Designing a minibinder against the manganese transport regulator

A tyrosine in a surface loop is the landmark of this site on the manganese transport regulator from the Terrabacteria group. The binder is an 85-residue helical protein. All structures and effects on binding described here come from computation and have not been tested by experiment.

Target sequence: MHLSDFHTFRGYEILDREKKKLTPSMEDYMEMIYRLCMNSPYVRMNQLAEKLNVRTSSSTKIVQKLNALDLVHYEKYGLIELSEKGKILGEYLYHRHHVIERFLELIGNQGSVLKDTELIEHYIRPELLHHLECFNAFMNQNKDIKERYEAFIDKEMNQH

Starting binder: NLEELIEEFDNALGDLGYDIVMSGGGVNEESIKRHKDQYKELFKLYLEVRKEEGIDDPEKALKEMEELLKQAVKDLAEIIKKRKQ

Predicted complex (target, then binder):
Amino acid sequence: MHLSDFHTFRGYEILDREKKKLTPSMEDYMEMIYRLCMNSPYVRMNQLAEKLNVRTSSSTKIVQKLNALDLVHYEKYGLIELSEKGKILGEYLYHRHHVIERFLELIGNQGSVLKDTELIEHYIRPELLHHLECFNAFMNQNKDIKERYEAFIDKEMNQH
Amino acid sequence: NLEELIEEFDNALGDLGYDIVMSGGGVNEESIKRHKDQYKELFKLYLEVRKEEGIDDPEKALKEMEELLKQAVKDLAEIIKKRKQ
Repeated sequence: MHLSDFHTFRGYEILDREKKKLTPSMEDYMEMIYRLCMNSPYVRMNQLAEKLNVRTSSSTKIVQKLNALDLVHYEKYGLIELSEKGKILGEYLYHRHHVIERFLELIGNQGSVLKDTELIEHYIRPELLHHLECFNAFMNQNKDIKERYEAFIDKEMNQH
Repeated sequence: NLEELIEEFDNALGDLGYDIVMSGGGVNEESIKRHKDQYKELFKLYLEVRKEEGIDDPEKALKEMEELLKQAVKDLAEIIKKRKQ
């Protein structure tokens, strides 16, 4: 097991353990909090609500649930911090999002790649995620094959 | 409703308090001037809270809000200090 596979496995292990209590919405919050923590050790409630395009009262309720699961620390003044458990889960969710997003880009998804990523990401199991990651790496390492696939898709889409 | 207004105030108080702490300042004339729009917004929100509680006294509300902000800056500085190390 590679070190990166170990971190991914730990993140999924947390997700699987909390599966009955974590909704897709709560996963979206954890991923966003992780993204925001890349630039600052603290996330503000109003910042989080704005980024997720939700009402602040809704975000507070979900953040309180995440705090109860020890995924974030939240006390007062809208100041949010990731717990160690939350960092591990957030890293996994962030990785999952980017692997799926890249895959959809590579296969030539015509619609909004972001929307389609967000629609399916909650349901992609680690084994499948690993295969998608391998596909992405293979296409990135084999530009001639990638170009041939792009040409094929262009031809198929223009025939309608 | 009053609960949602109080929550909005707490978040706005935190936003301004956080910005003051991160700029290295305290609650004084310089920081109020630097964060003038946030300060005005915070005051308007606090007035709404107090009006929902049946109190319409802007001068008293300003004094109360300023004391809450001073306390928030102190609390946030302590929280940030503890969580960094």

The binder meets that tyrosine, target Y77, and the surrounding surface with its first and third helices. Each candidate is compared with the template, the best design up to that point.

Does binding drop with G14Q? Yes, it is predicted to drop sharply. Binder G14, in helix 1, only grazes target Y77, and with glutamine the complex cannot be modeled with confidence. Glycine probably lets the helix approach closely, leaving no room for a long side chain.

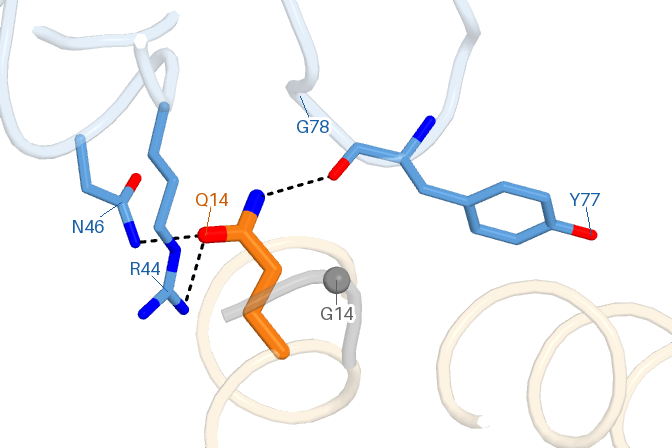
G14Q near target R44, N46, Y77 and G78, with the old side chain gray, the new one orange and target residues blue. These views use one predicted model apiece and draw its polar contacts as dashes; the description keeps to bonds found in a majority of the models.

What does D19E do to binding? It leaves predicted binding about unchanged. Binder D19, in helix 1, forms a salt bridge with target R44, whereas the longer glutamate finds no lasting partner. That bridge seems dispensable, at least while the negative charge remains. The template keeps D19.

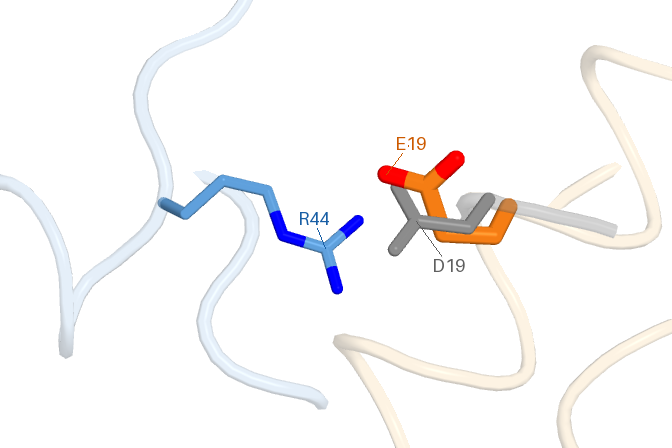
D19E beside target R44.

Does binding survive A72L intact? No, it is expected to weaken greatly. Binder A72, in helix 3, rests against target Y77, and the leucine candidate has no reliable placement. Leucine is also hydrophobic, so its bulk is the likely problem.

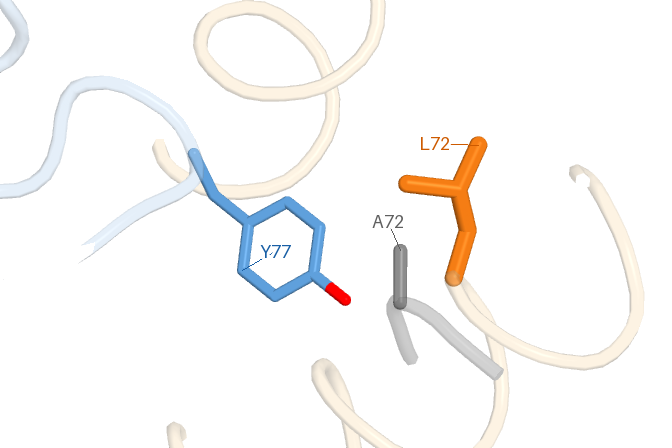
A72L beside target Y77, with the variant laid onto the earlier design's pose.

Does E7Q favor or disfavor binding? It does neither in the prediction. Binder E7, in helix 1, touches target T60 and hydrogen-bonds to it. Glutamine keeps only the touch, and binder Y18 loses contact with target Y42. Neither loss appears costly here, and the template stays as it is.

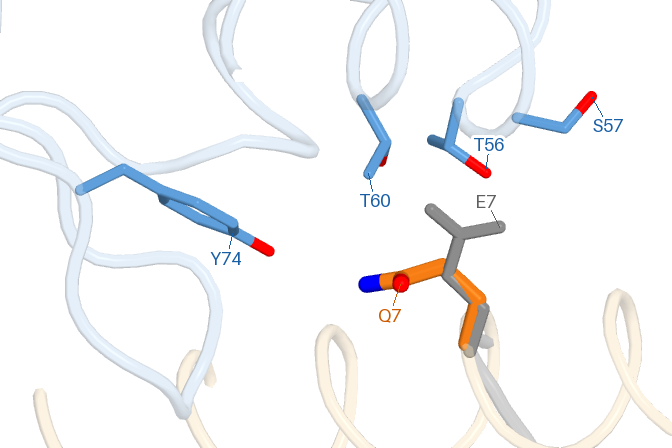
E7Q near target T56, S57, T60 and Y74.

Does the R83E candidate retain, exceed or fall short of the template's binding? It roughly retains it, as modeled. Binder R83, in helix 3, lies against target Y42 and forms a salt bridge with target E81. Glutamate puts a like charge near E81 but touches target P41 and Y42, while binder I79 also reaches Y42. The added packing may offset the repulsion. The substitution is not kept.

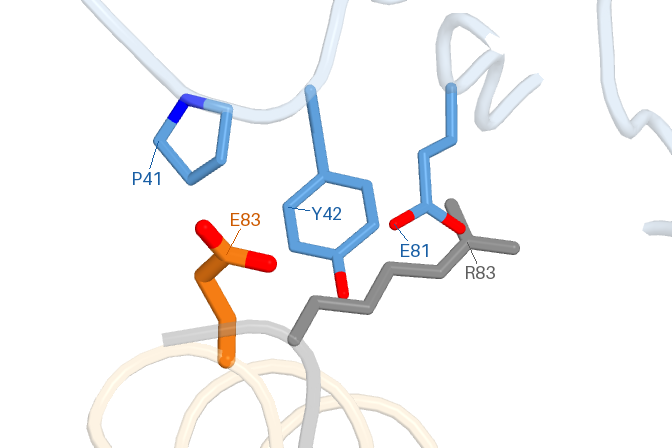
R83E near target P41, Y42 and E81, with the old binder laid onto the new pose.

Would L13W be a step backward? Yes, predicted binding worsens greatly. At this helix 1 position, both leucine and tryptophan contact target Y77. However, binder D10 loses its hydrogen bond to the Y77 backbone, and contacts with target Y42 and E81 are lost or rearranged. The large ring probably nudges the binder out of its fit.

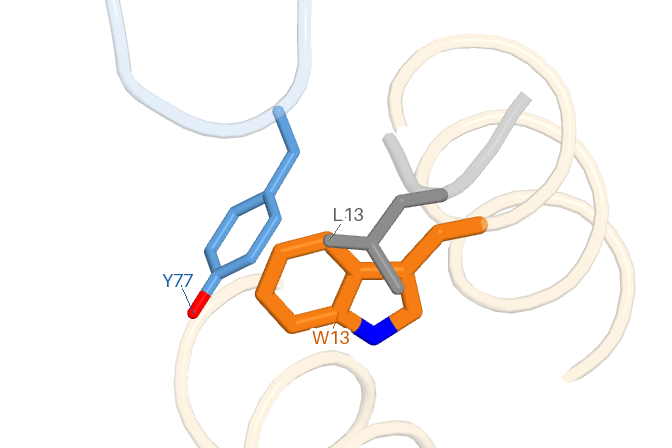
L13W beside target Y77.

Does binding drop with A72T? Yes, the model shows a drop. Threonine touches target Y77 as alanine does, but binder L13 loses that ring and binder D10 loses its backbone hydrogen bond. New helix 1 contacts with target S57 and N46 do not compensate. Even a small branched side chain seems to crowd this spot.

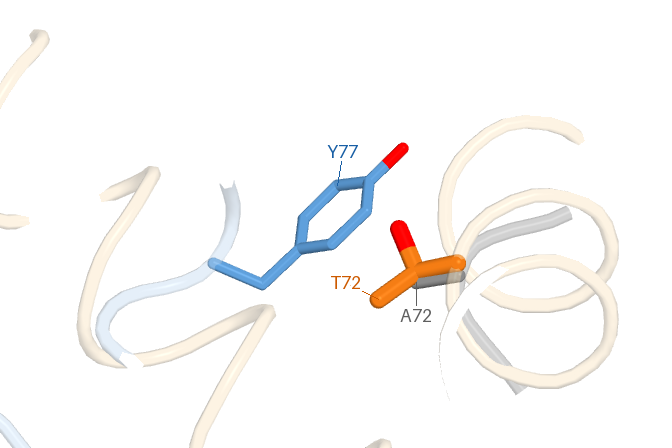
A72T beside target Y77.

What does D75P do to binding? It severely impairs predicted binding. Binder D75, in helix 3, touches target Y77 and hydrogen-bonds to it, while proline yields no trustworthy complex. Proline lacks both the carboxylate and a backbone NH, so the lost bond, a distorted helix or both could be responsible.

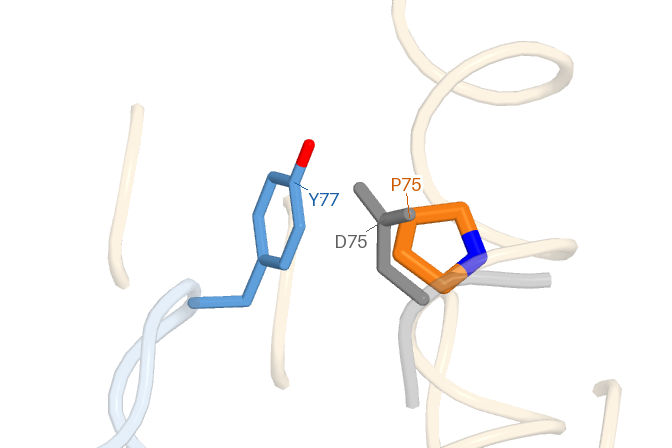
D75P beside target Y77.

Does binding survive D15P intact? No, a large loss is predicted. Binder D15 sits against target N46 and hydrogen-bonds to it. With proline, the binder's position becomes uncertain. A kink in the middle of helix 1 could disturb many contacts, so this says little about the hydrogen bond alone.

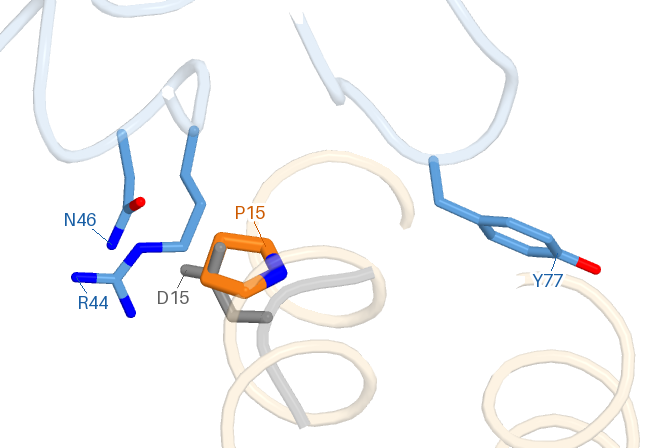
D15P near target R44, N46 and Y77.

Does E7D favor or disfavor binding? It favors binding in the prediction, and this candidate becomes the template. Aspartate touches and hydrogen-bonds to target T60 just as glutamate does, so these contacts do not explain the gain. The shorter side chain may hold the same bond with less loss of flexibility.

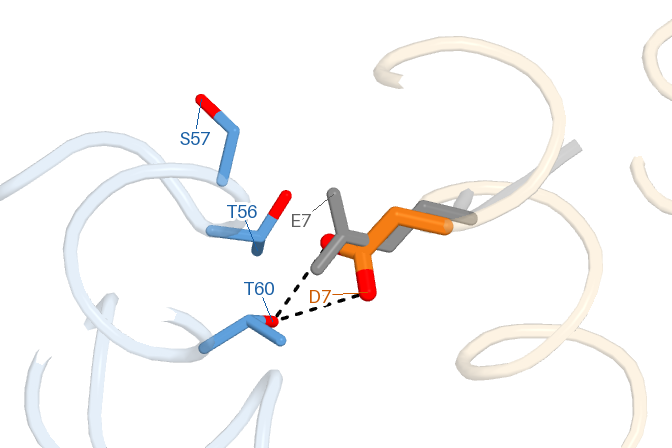
E7D near target T56, S57 and T60.

Does the N11F candidate retain, exceed or fall short of the template's binding? Its computed binding falls short. Binder N11, in helix 1, touches target M45, and phenylalanine extends that contact to target T56 and G78. Despite this and a few gains elsewhere, binder D7 separates from target T60, and binder E4 loses the salt bridge to target R55 that it makes in this template. The ring may push the start of the helix away.

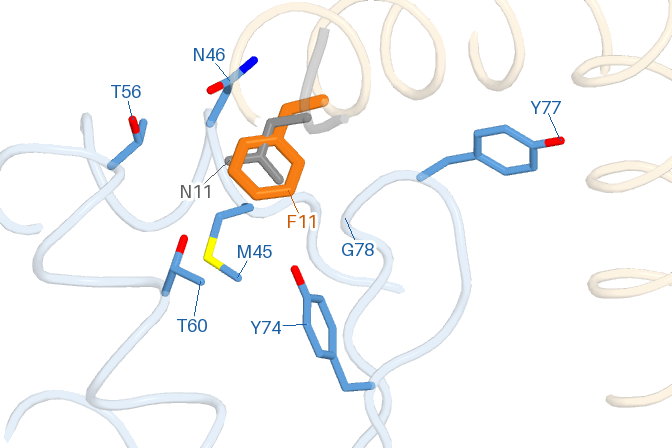
N11F among target M45, N46, T56, T60, Y74, Y77 and G78.

Would R83E be a step backward now that the template carries D7? Yes, predicted binding worsens. Glutamate again gives up the salt bridge to target E81 and touches target P41 and Y42. This time binder L76 loses target L79, binder I80 loses Y42, and the E4 salt bridge disappears, although the backbone of binder I79 gains a hydrogen bond to Y42. The cost of this charge reversal seems to depend on how the rest of the binder settles.

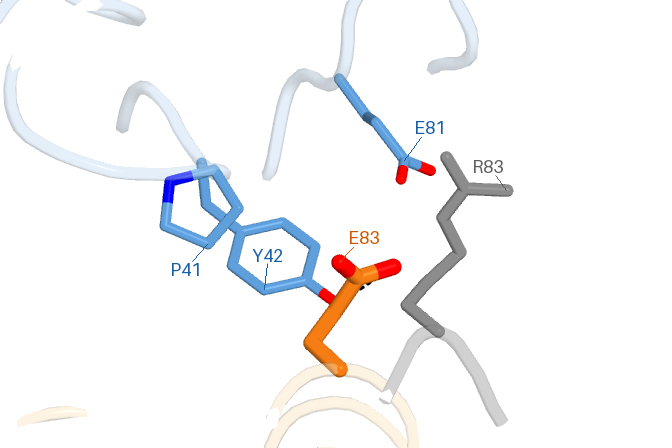
R83E near target P41, Y42 and E81.

Does binding drop with I80M? No, it is expected to hold about steady. Binder I80, in helix 3, leans on target Y42, and methionine does the same. Either hydrophobic shape appears to suit the ring, and the template keeps isoleucine.

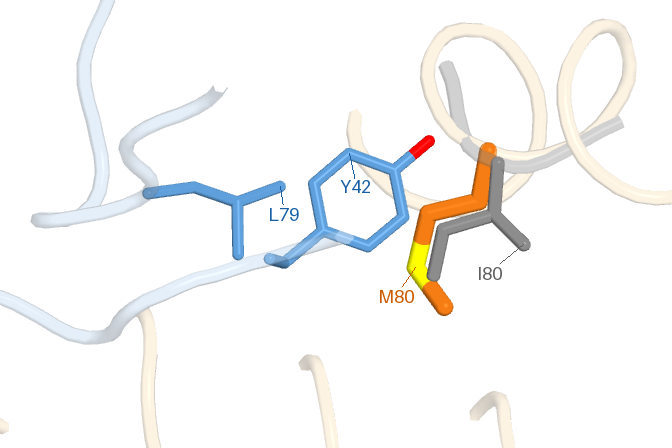
I80M near target Y42 and L79.

What does Y18S do to binding? It impairs modeled binding. In this template, binder Y18 on helix 1 lies against target R44 and L79. Serine instead touches and hydrogen-bonds to target Y42, and binder R83 gains contacts with target P41, but E4 loses its salt bridge and D7 its packing with target T60. A small polar group apparently cannot replace the broad aromatic surface.

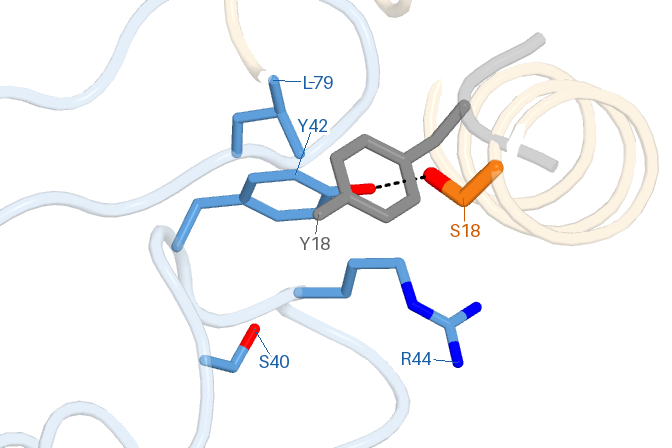
Y18S near target S40, Y42, R44 and L79.

Does binding survive A72G intact? No, it is predicted to weaken. Without alanine's methyl group, the position hardly reaches target Y77, and binder E4 and D7 lose their target partners. Glycine also tends to loosen helices. Together with the leucine and threonine results, this suggests a space sized for one methyl group.

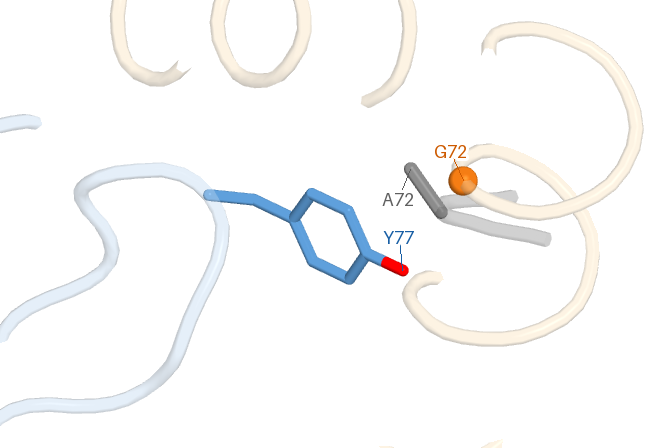
A72G beside target Y77.

Does A12D favor or disfavor binding? It favors predicted binding, and this candidate becomes the template. Binder A12, in helix 1, only brushes target N46, while aspartate forms a hydrogen bond with it. A short carboxylate suits the asparagine's amide, and with no other contacts changing, the new bond plausibly explains the gain.

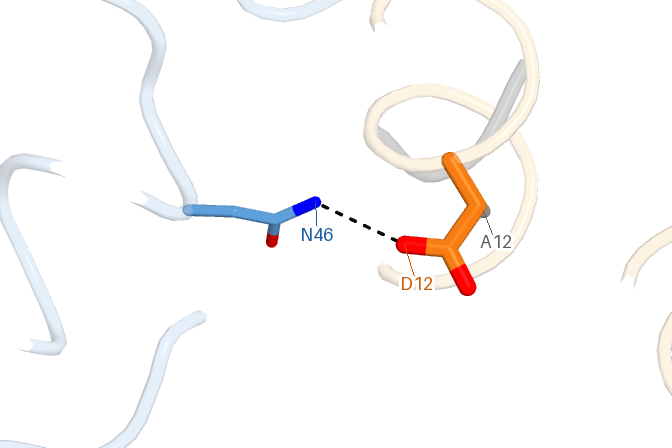
A12D beside target N46.

Does the I80K candidate retain, exceed or fall short of the template's binding? It falls far short in the prediction. Isoleucine's contact with target Y42 disappears, lysine makes no stable replacement, and binder D7 lets go of target T60. Since methionine is tolerated, the likely problem is a charge where hydrophobic packing is needed.

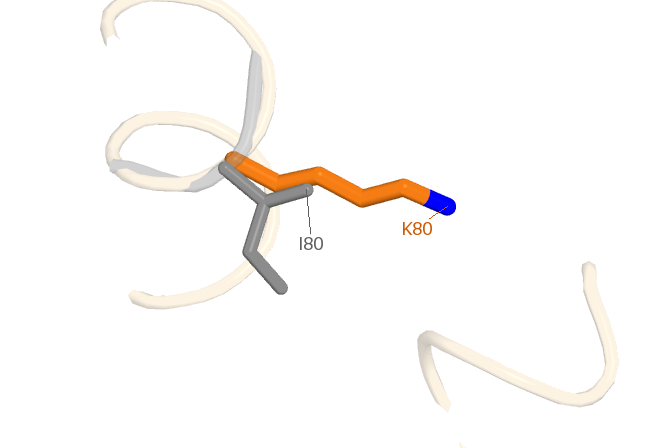
I80K, with the old binder laid onto the new pose and no target residue close enough to be drawn.

The best design overall carries E7D and A12D. It is predicted to bind far better than the starting binder, and its interface is modeled with confidence.

Final binder: NLEELIDEFDNDLGDLGYDIVMSGGGVNEESIKRHKDQYKELFKLYLEVRKEEGIDDPEKALKEMEELLKQAVKDLAEIIKKRKQ

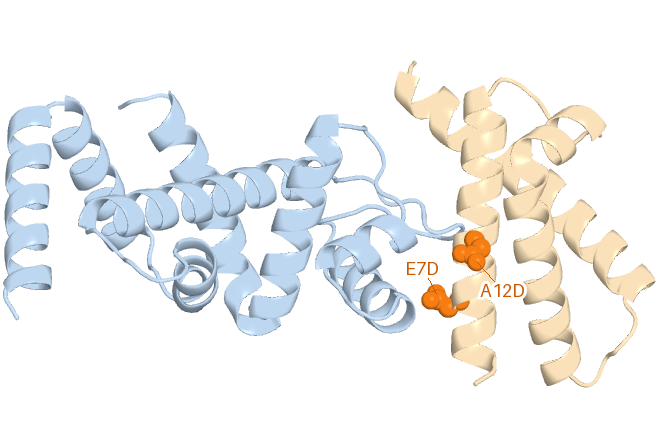
The final complex, with the target pale blue, the binder pale orange and side chains that differ from the start as orange spheres.

The predictions favor a close fit around target Y77: binder glycine at 14, alanine at 72 and leucine at 13, with L76 alongside and D10 and D75 supplying hydrogen bonds. They favor short acidic side chains at binder 7, facing target T60, and at 12, joining D15 at target N46. Binder 18 does better with tyrosine against target R44 and L79, binder 80 with isoleucine or methionine against target Y42, and binder 83 is safer as arginine near target E81. Binder 19 accepts either acid. The predictions disfavor extra bulk at binder 11, 13, 14 and 72, trimming 18 or 72, lysine at 80, and proline within the contacting helices.